Designing a minibinder for a biotin/lipoyl attachment domain

The target is a biotin/lipoyl attachment domain-containing protein from the Bacteroidota/Chlorobiota group.

Target sequence: MIELKPNQLVIDDTVYETKLTRKFRFRKKYEAPNPKHLNAFIPGVISDIYVKPGQHVKEGDKILILEAMKMKNTVTSEITGKVKEIKVTSGKMVTKNQLLIEFE

Starting binder: SMRNEVKALVRAILRKQGILGKVSEAKIDRITDLTLETMEEYGIEHPAYIRHLAKFMIQNVLQ

Co-folded model of the target and the binder:
């Protein structure tokens, strides 16, 4: 695969570096995800939810199933903690980056 | 290149699972290409989301 050329999105590193030049340098600096939020990484439909508000989970525990690309995705906890709120219900469609579960 | 980076990620996940040597090169390429196609289709750019997507594609290709 051919990478994007140097003249894509890049105007002048020196002039633009103070504000938005990183956007034009092609490569973004990504913020660390909020560990208290479990977001959908891809659009899909929630088919199962294995946890309830107030439930303690460990890293790796099954949280829910996200059906996407005609396949079931088991979503597991990235943290050890307590479920604060479940923002979705089974059968609902969710969009990319939609908050699904909030942890305390 | 992005493909090389995604393929390296796929290999790293398979190595951590202890199965890298059991997965054919053709399957590694298929997993890589499916991951890339889906990244393009849905605008998936965050490294954490790409990692989740690669794990998903591994599960689905290898069953």
């Amino acid at each position: 695969m051919i990478e994007l050329k140097p003249n894509q999105l890049v105007i002048d590193d020196t002039v633009y570096e103070t504000k938005l030049t990183r956007k034009f340098r092609f490569r973004k600096k990504y913020e660390a995800p909020n560990p208290k939020h479990l977001n959908a990484f891809i659009p899909g439909v929630i088919s199962d939810i294995y946890v309830k508000p107030g439930q303690h989970v460990k890293e790796g525990d099954k949280i829910l199933i996200l059906e996407a690309m005609k396949m079931k995705n088991t979503v597991t906890s990235e943290i050890t903690g307590k479920v604060k709120e479940i923002k979705v219900t089974s059968g609902k469609m969710v969009t990319k980056n939609q908050l699904l579960i909030e942890f305390e | 290149s992005m493909r090389n980076e995604v393929k390296a990620l796929v290999r790293a996940i398979l190595r951590k699972q202890g199965i890298l040597g059991k997965v054919s090169e053709a399957k590694i390429d298929r997993i890589t290409d499916l991951t890339l196609e889906t990244m393009e289709e849905y605008g998936i750019e965050h490294p954490a989301y790409i990692r989740h997507l690669a794990k998903f594609m591994i599960q689905n290709v290898l069953q």

All structures and binding outcomes here are computed predictions, not laboratory measurements.

The first mutant changes binder Phe56 to Met, in the third helix, where the ring rests against target Met69, Met71 and Asn73. Does predicted binding fall? No, it stays about level. Methionine keeps target Met71 and Asn73 and trades Met69 for Phe41, so a ring seems unnecessary. The starting design remains our baseline.

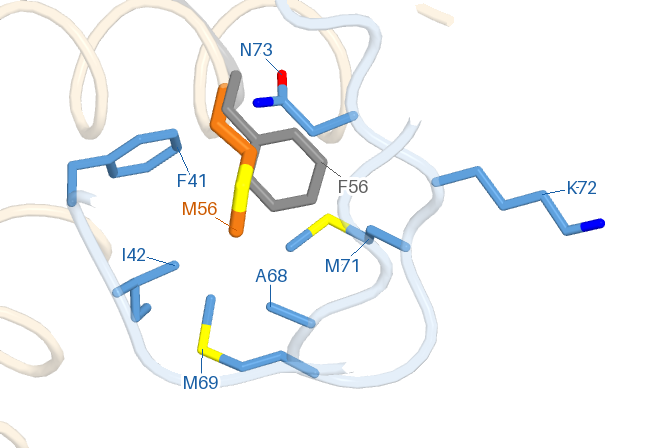
Phe56 to Met near target Phe41, Met69, Met71 and Asn73, with the old side chain gray, the new one orange and target residues blue. The close-ups each come from a single predicted structure, whose polar contacts are dashed; a bond that most other predictions lack is treated as absent in the text.

Now change Ser1 to Asn and Leu53 to Phe. The terminal serine grazes target Met1, while the third-helix leucine lies against target Phe41. Is this a stronger or weaker predicted binder? A weaker one, with no reliable pose. The larger ring may crowd the interface, though the two changes cannot be separated.

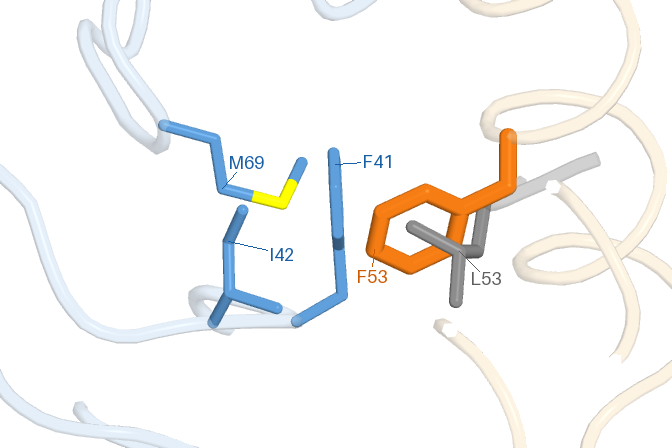
Leu53 to Phe near target Phe41, Ile42 and Met69.

What is the likely effect of Phe56 to His, beside those two target methionines? Likely a loss in binding. The binder finds no convincing placement, perhaps because a polar ring suits these greasy neighbors poorly.

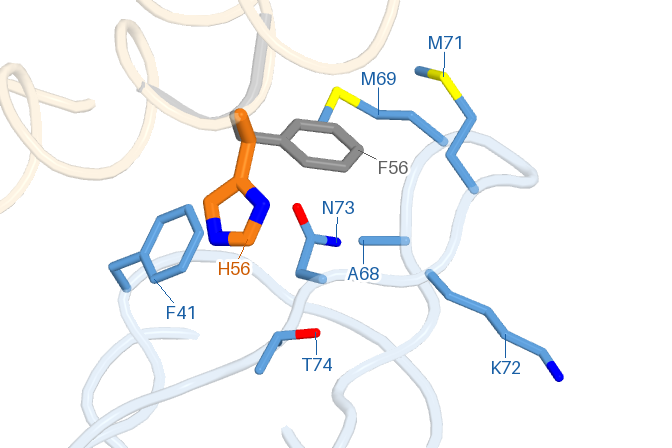
Phe56 to His near target Phe41, Met69, Met71 and Asn73.

Also in the third helix, Tyr49 touches target Phe41 and hydrogen-bonds to Asn97, while Arg51 forms a salt bridge with target Glu78. Are Tyr49 to Arg and Arg51 to Lys likely to make the binder stickier? No, likely less sticky, and the pose is uncertain. Lysine keeps its position's charge, so the lost tyrosine is the more natural suspect.

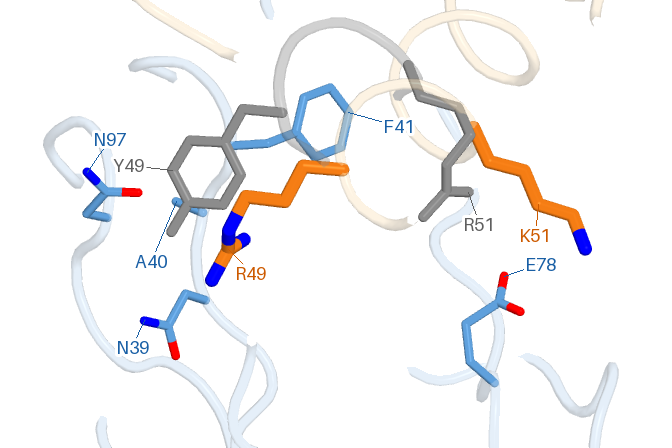
Tyr49 to Arg and Arg51 to Lys near target Phe41, Glu78 and Asn97.

Suppose Tyr49 to Leu alone, still hydrophobic beside target Phe41 and Asn97, binds about as well as the baseline. True or false? False: it is predicted to bind worse, without a dependable pose. Leucine offers neither a ring nor a hydrogen-bonding group, and this site may want both.

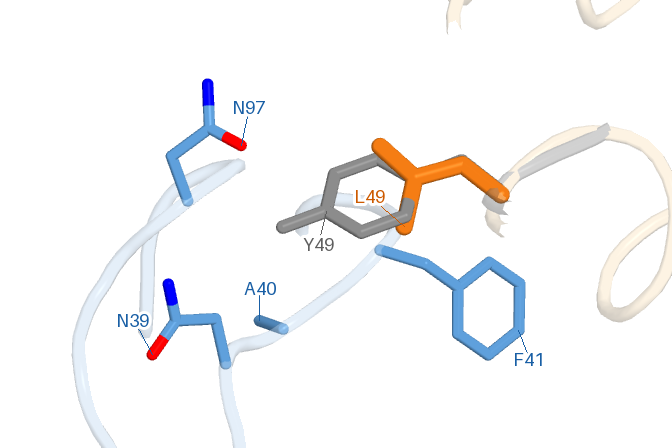
Tyr49 to Leu near target Asn39, Phe41 and Asn97.

Next come His46 to Leu and Phe56 to Leu, the latter again beside the target methionines. The histidine, in the loop before the third helix, touches target Tyr30 and Pro33 and hydrogen-bonds to the Glu31 backbone. Does predicted binding drop? No, it roughly holds, and we keep the baseline. In a shifted pose, Leu46 only brushes target Phe24 and Tyr30, while Leu56 meets target Phe41 and Asn73. The old contacts appear replaceable.

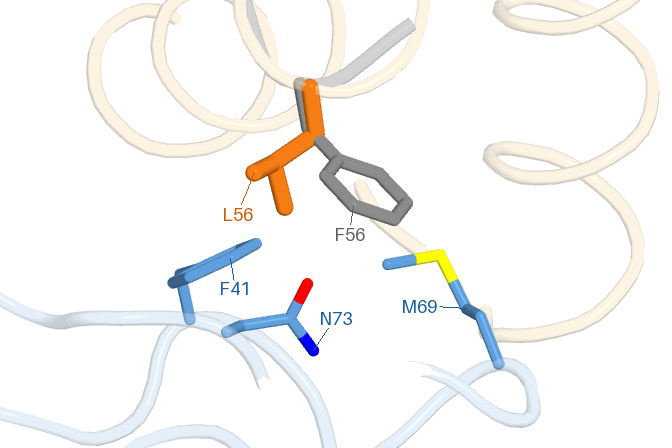
Phe56 to Leu near target Phe41, Met69 and Asn73.

Early in the third helix, Ala48 scarcely reaches target Pro33, and Arg51 pairs with target Glu78. Do Ala48 to Tyr and Arg51 to Leu give a stronger or weaker binder? A stronger one, by prediction, and it becomes the baseline. Tyr48 lies along target Glu31, Ala32 and Pro33 and hydrogen-bonds to Glu78, while Leu51 meets target Tyr30. The binder's first helix joins in, with Glu5 pairing with target Lys29 and Leu9 touching target Phe26 and Tyr30. The broader interface probably outweighs the lost salt bridge and His46 hydrogen bond, though neither change can claim sole credit.

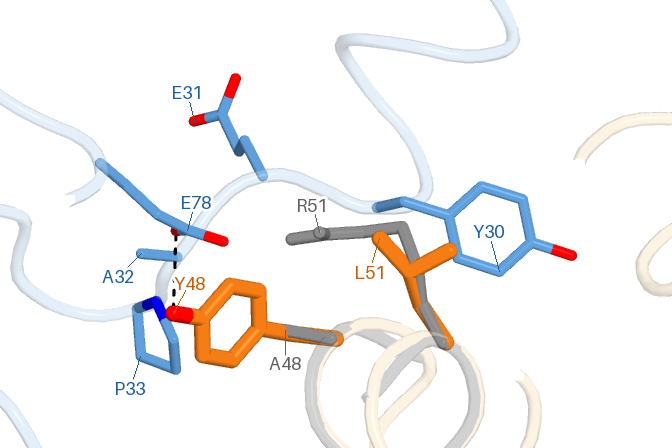
Ala48 to Tyr and Arg51 to Leu near target Tyr30, Glu31, Pro33 and Glu78.

What should we expect from Glu5 to Met with Tyr48 to Ala, at the residues contacting target Lys29 and the stretch around Pro33? Likely a large loss in binding. No trustworthy pose emerges. A salt bridge and a broad aromatic surface go together, and either could matter.

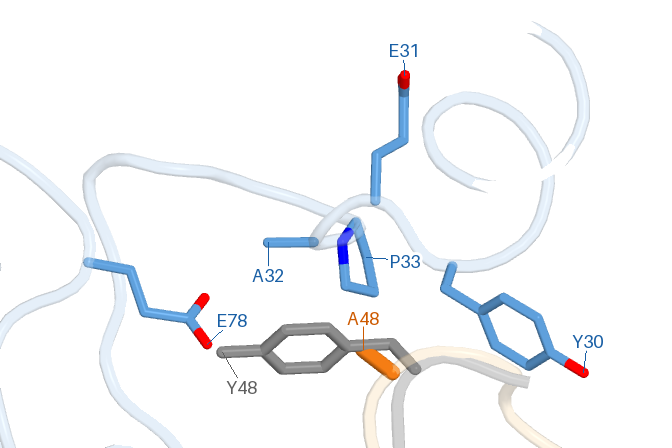
Tyr48 to Ala near target Glu31, Ala32, Pro33 and Glu78.

In the third helix, His52 touches target Phe41 and hydrogen-bonds to Glu78, and Phe56 now touches target Phe41, Ala68, Met69, Met71 and Asn73. Will His52 to Gln with Phe56 to Ala be stickier? Yes, likely stickier, and both changes carry forward. Gln52 and Ala56 stay on target Phe41, and Ala56 keeps Asn73. Binder residues 48 and 52 lose their hydrogen bonds to target Glu78, but binder Lys55 pairs with it, and Leu53 reaches target Met69. Less bulk may let the helix settle differently.

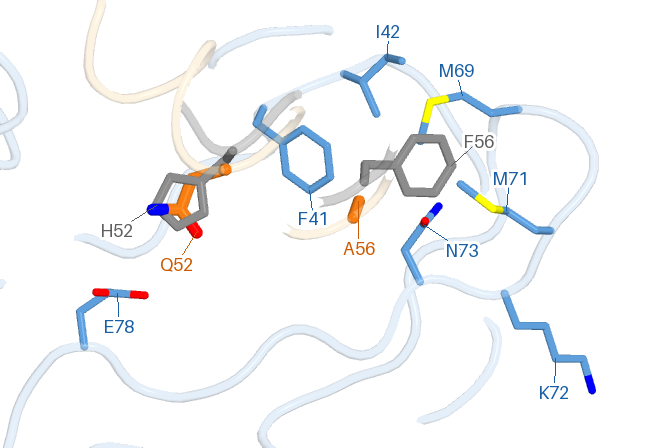
His52 to Gln and Phe56 to Ala near target Phe41, Met71, Asn73 and Glu78.

Take Tyr49 to Asn with Gln52 to His. Both old residues touch target Phe41, and the tyrosine also contacts target Asn39 and Asn97. This mutant matches the baseline: true or false? False, its predicted binding is weaker. Asn49 still hydrogen-bonds to target Asn97, and His52 bonds to target Glu78, but the pose moves and binder Glu5 loses target Lys29. Hydrogen bonds alone apparently cannot replace the tyrosine's shape, although the histidine may share the blame.

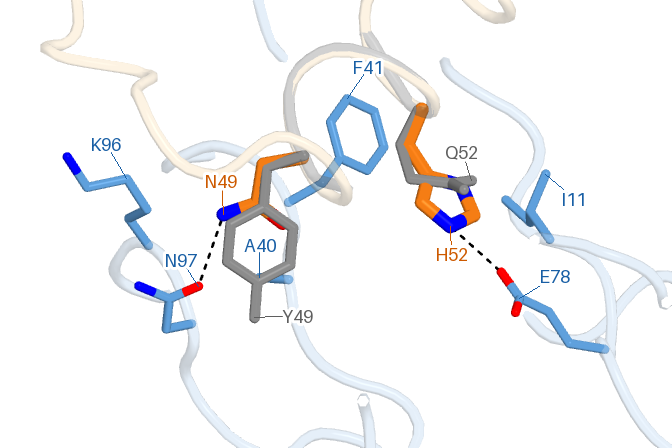
Tyr49 to Asn and Gln52 to His near target Phe41, Glu78 and Asn97.

Loop residue Ile44 leans on target Ile42, and Asn60, late in the third helix, on target Met71. Does predicted binding go down with Ile44 to Arg and Asn60 to Gly? Yes, sharply, leaving no credible pose. Arginine puts charge at a hydrophobic contact, and glycine may loosen the helix. Either could be responsible.

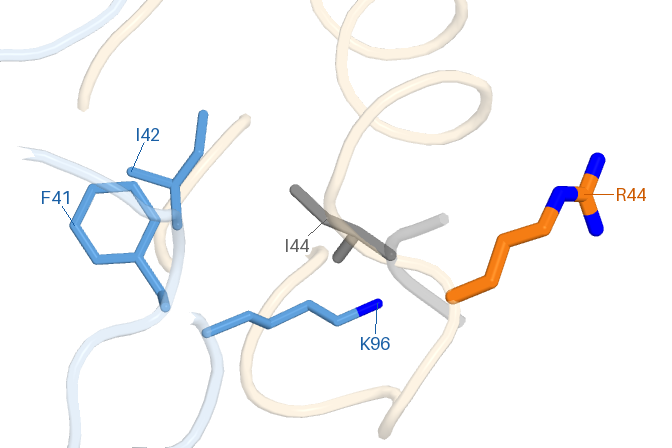
Ile44 to Arg near target Phe41, Ile42 and Lys96.

Binder Leu51 sits against target Tyr30. Is Leu51 to Tyr a stronger or weaker binder? It is predicted to be stronger, and becomes our baseline. The ring keeps target Tyr30 while the hydroxyl can bond to target Glu78, so one side chain seems to serve both neighbors. Binder Gln52 also gains a hydrogen bond to target Glu78, and Lys55 one to target Thr76.

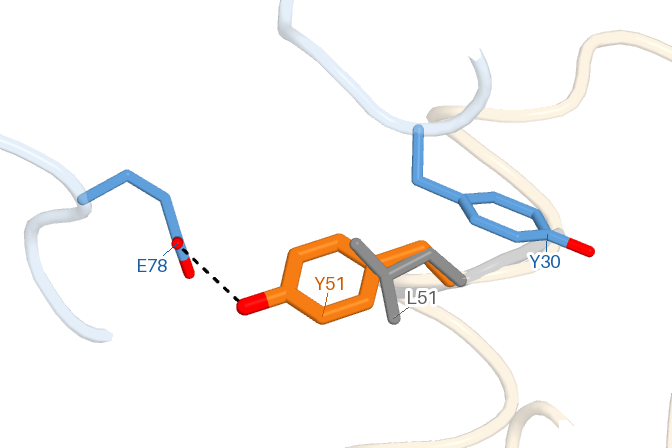
Leu51 to Tyr near target Tyr30 and Glu78.

What is the likely effect of Tyr51 to Ile with Ala56 to Leu? The tyrosine spans target Tyr30 and Glu78, and the alanine touches target Phe41 and Asn73. Binding likely falls a long way, with no settled pose. Isoleucine cannot make that hydrogen bond, and its branched shape favors helices less. Leucine at 56 was tolerated earlier, so any crowding would depend on the changes made since.

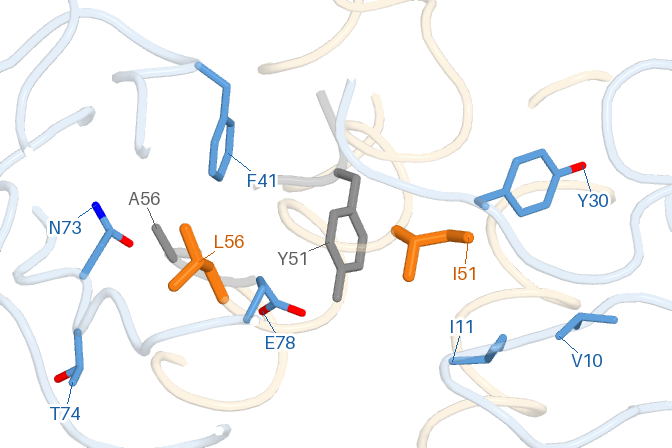
Tyr51 to Ile and Ala56 to Leu near target Tyr30, Phe41, Asn73 and Glu78.

Back in the binder's loop, His46 now touches only target Pro33. Is His46 to Glu likely to be stickier? Yes, likely so, and we adopt it. Glutamate forms a salt bridge with target Lys96, which binder Tyr49 now touches too. The charge pair plausibly outweighs two lost hydrogen bonds, from binder Tyr42 to target Lys96 and from binder Asn60 to target Asn73.

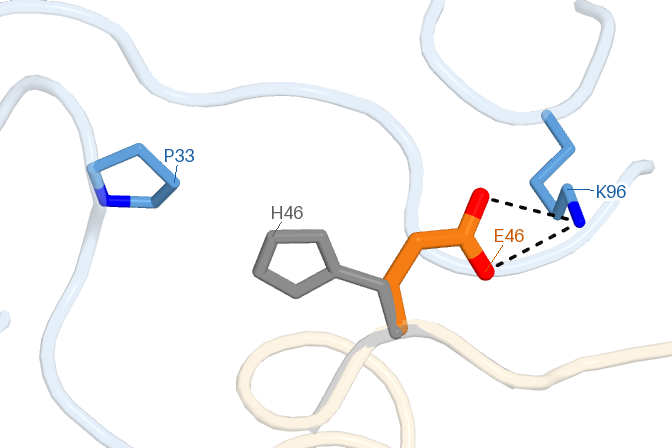
His46 to Glu near target Pro33 and Lys96.

Consider Glu5 to Lys, at the first helix's salt bridge with target Lys29. Would it be true to say binding stays about equal? No, the mutant is predicted to bind worse. Lys5 finds no steady partner, the pose shifts, and binder Leu9 and Ala12 leave target Phe26. Repulsion between the lysines may dislodge this helix.

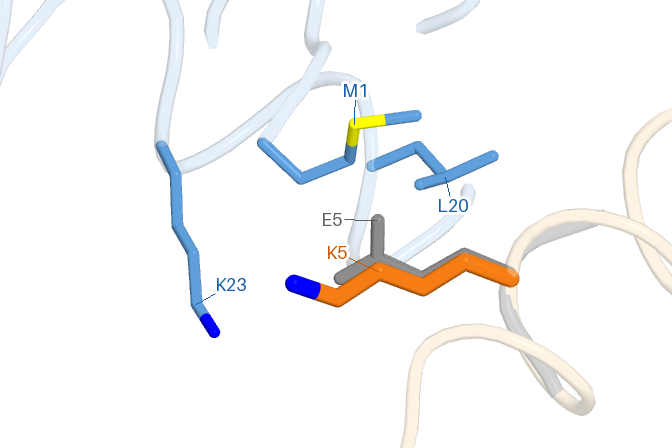
Glu5 to Lys, shown with target Met1, Leu20 and Lys23.

Binder Pro47 opens the third helix, against target Lys29 and Tyr30. Does Pro47 to Val lower predicted binding? Yes, greatly. The binder moves, putting Val47 against target Leu9 and Phe26, and binder Glu5 and Leu9 lose their partners. Proline's rigid backbone probably helps position this corner.

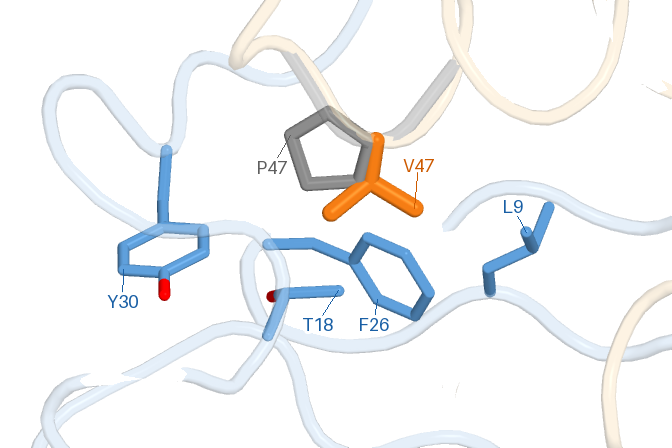
Pro47 to Val, shown with target Leu9, Thr18, Phe26 and Tyr30.

The best design therefore carries Glu46, Tyr48, Tyr51, Gln52 and Ala56. It has a confident modelled interface and is predicted to bind far better than the start.

Final binder: SMRNEVKALVRAILRKQGILGKVSEAKIDRITDLTLETMEEYGIEEPYYIYQLAKAMIQNVLQ

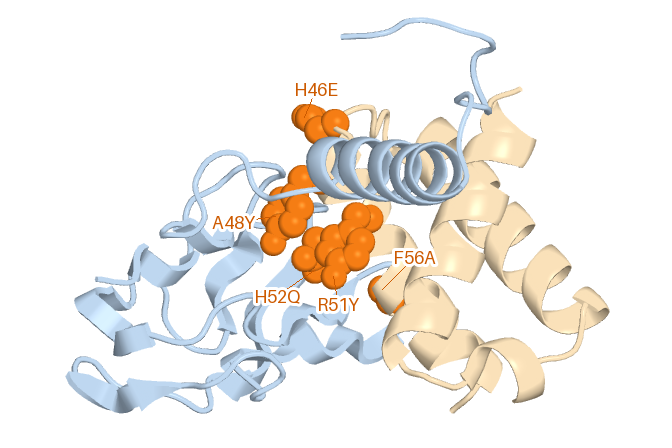
The final complex, with the target pale blue, the binder pale orange and side chains that differ from the start as orange spheres.

What does this target want? The predictions favor three tyrosines on the binder's third helix: 48 along target Glu31 to Pro33, 49 at target Phe41 and Asn97, and 51 between target Tyr30 and Glu78. They favor glutamates at binder positions 5 and 46, facing target Lys29 and Lys96, and proline at 47. Gln52 and Ala56 are favored as a pair, with Lys55 meeting target Glu78. Hydrophobic binder residues complete the modelled interface, with Leu9 on target Phe26, Ile44 on target Ile42, and Leu53 and Met57 on target Met69.

The predictions argue against lysine at binder position 5, valine at 47, leucine at 49 and histidine at 56. Arginine at 44, alanine at 48, isoleucine at 51, phenylalanine at 53 and glycine at 60 also deserve caution, though each was tried only alongside another change.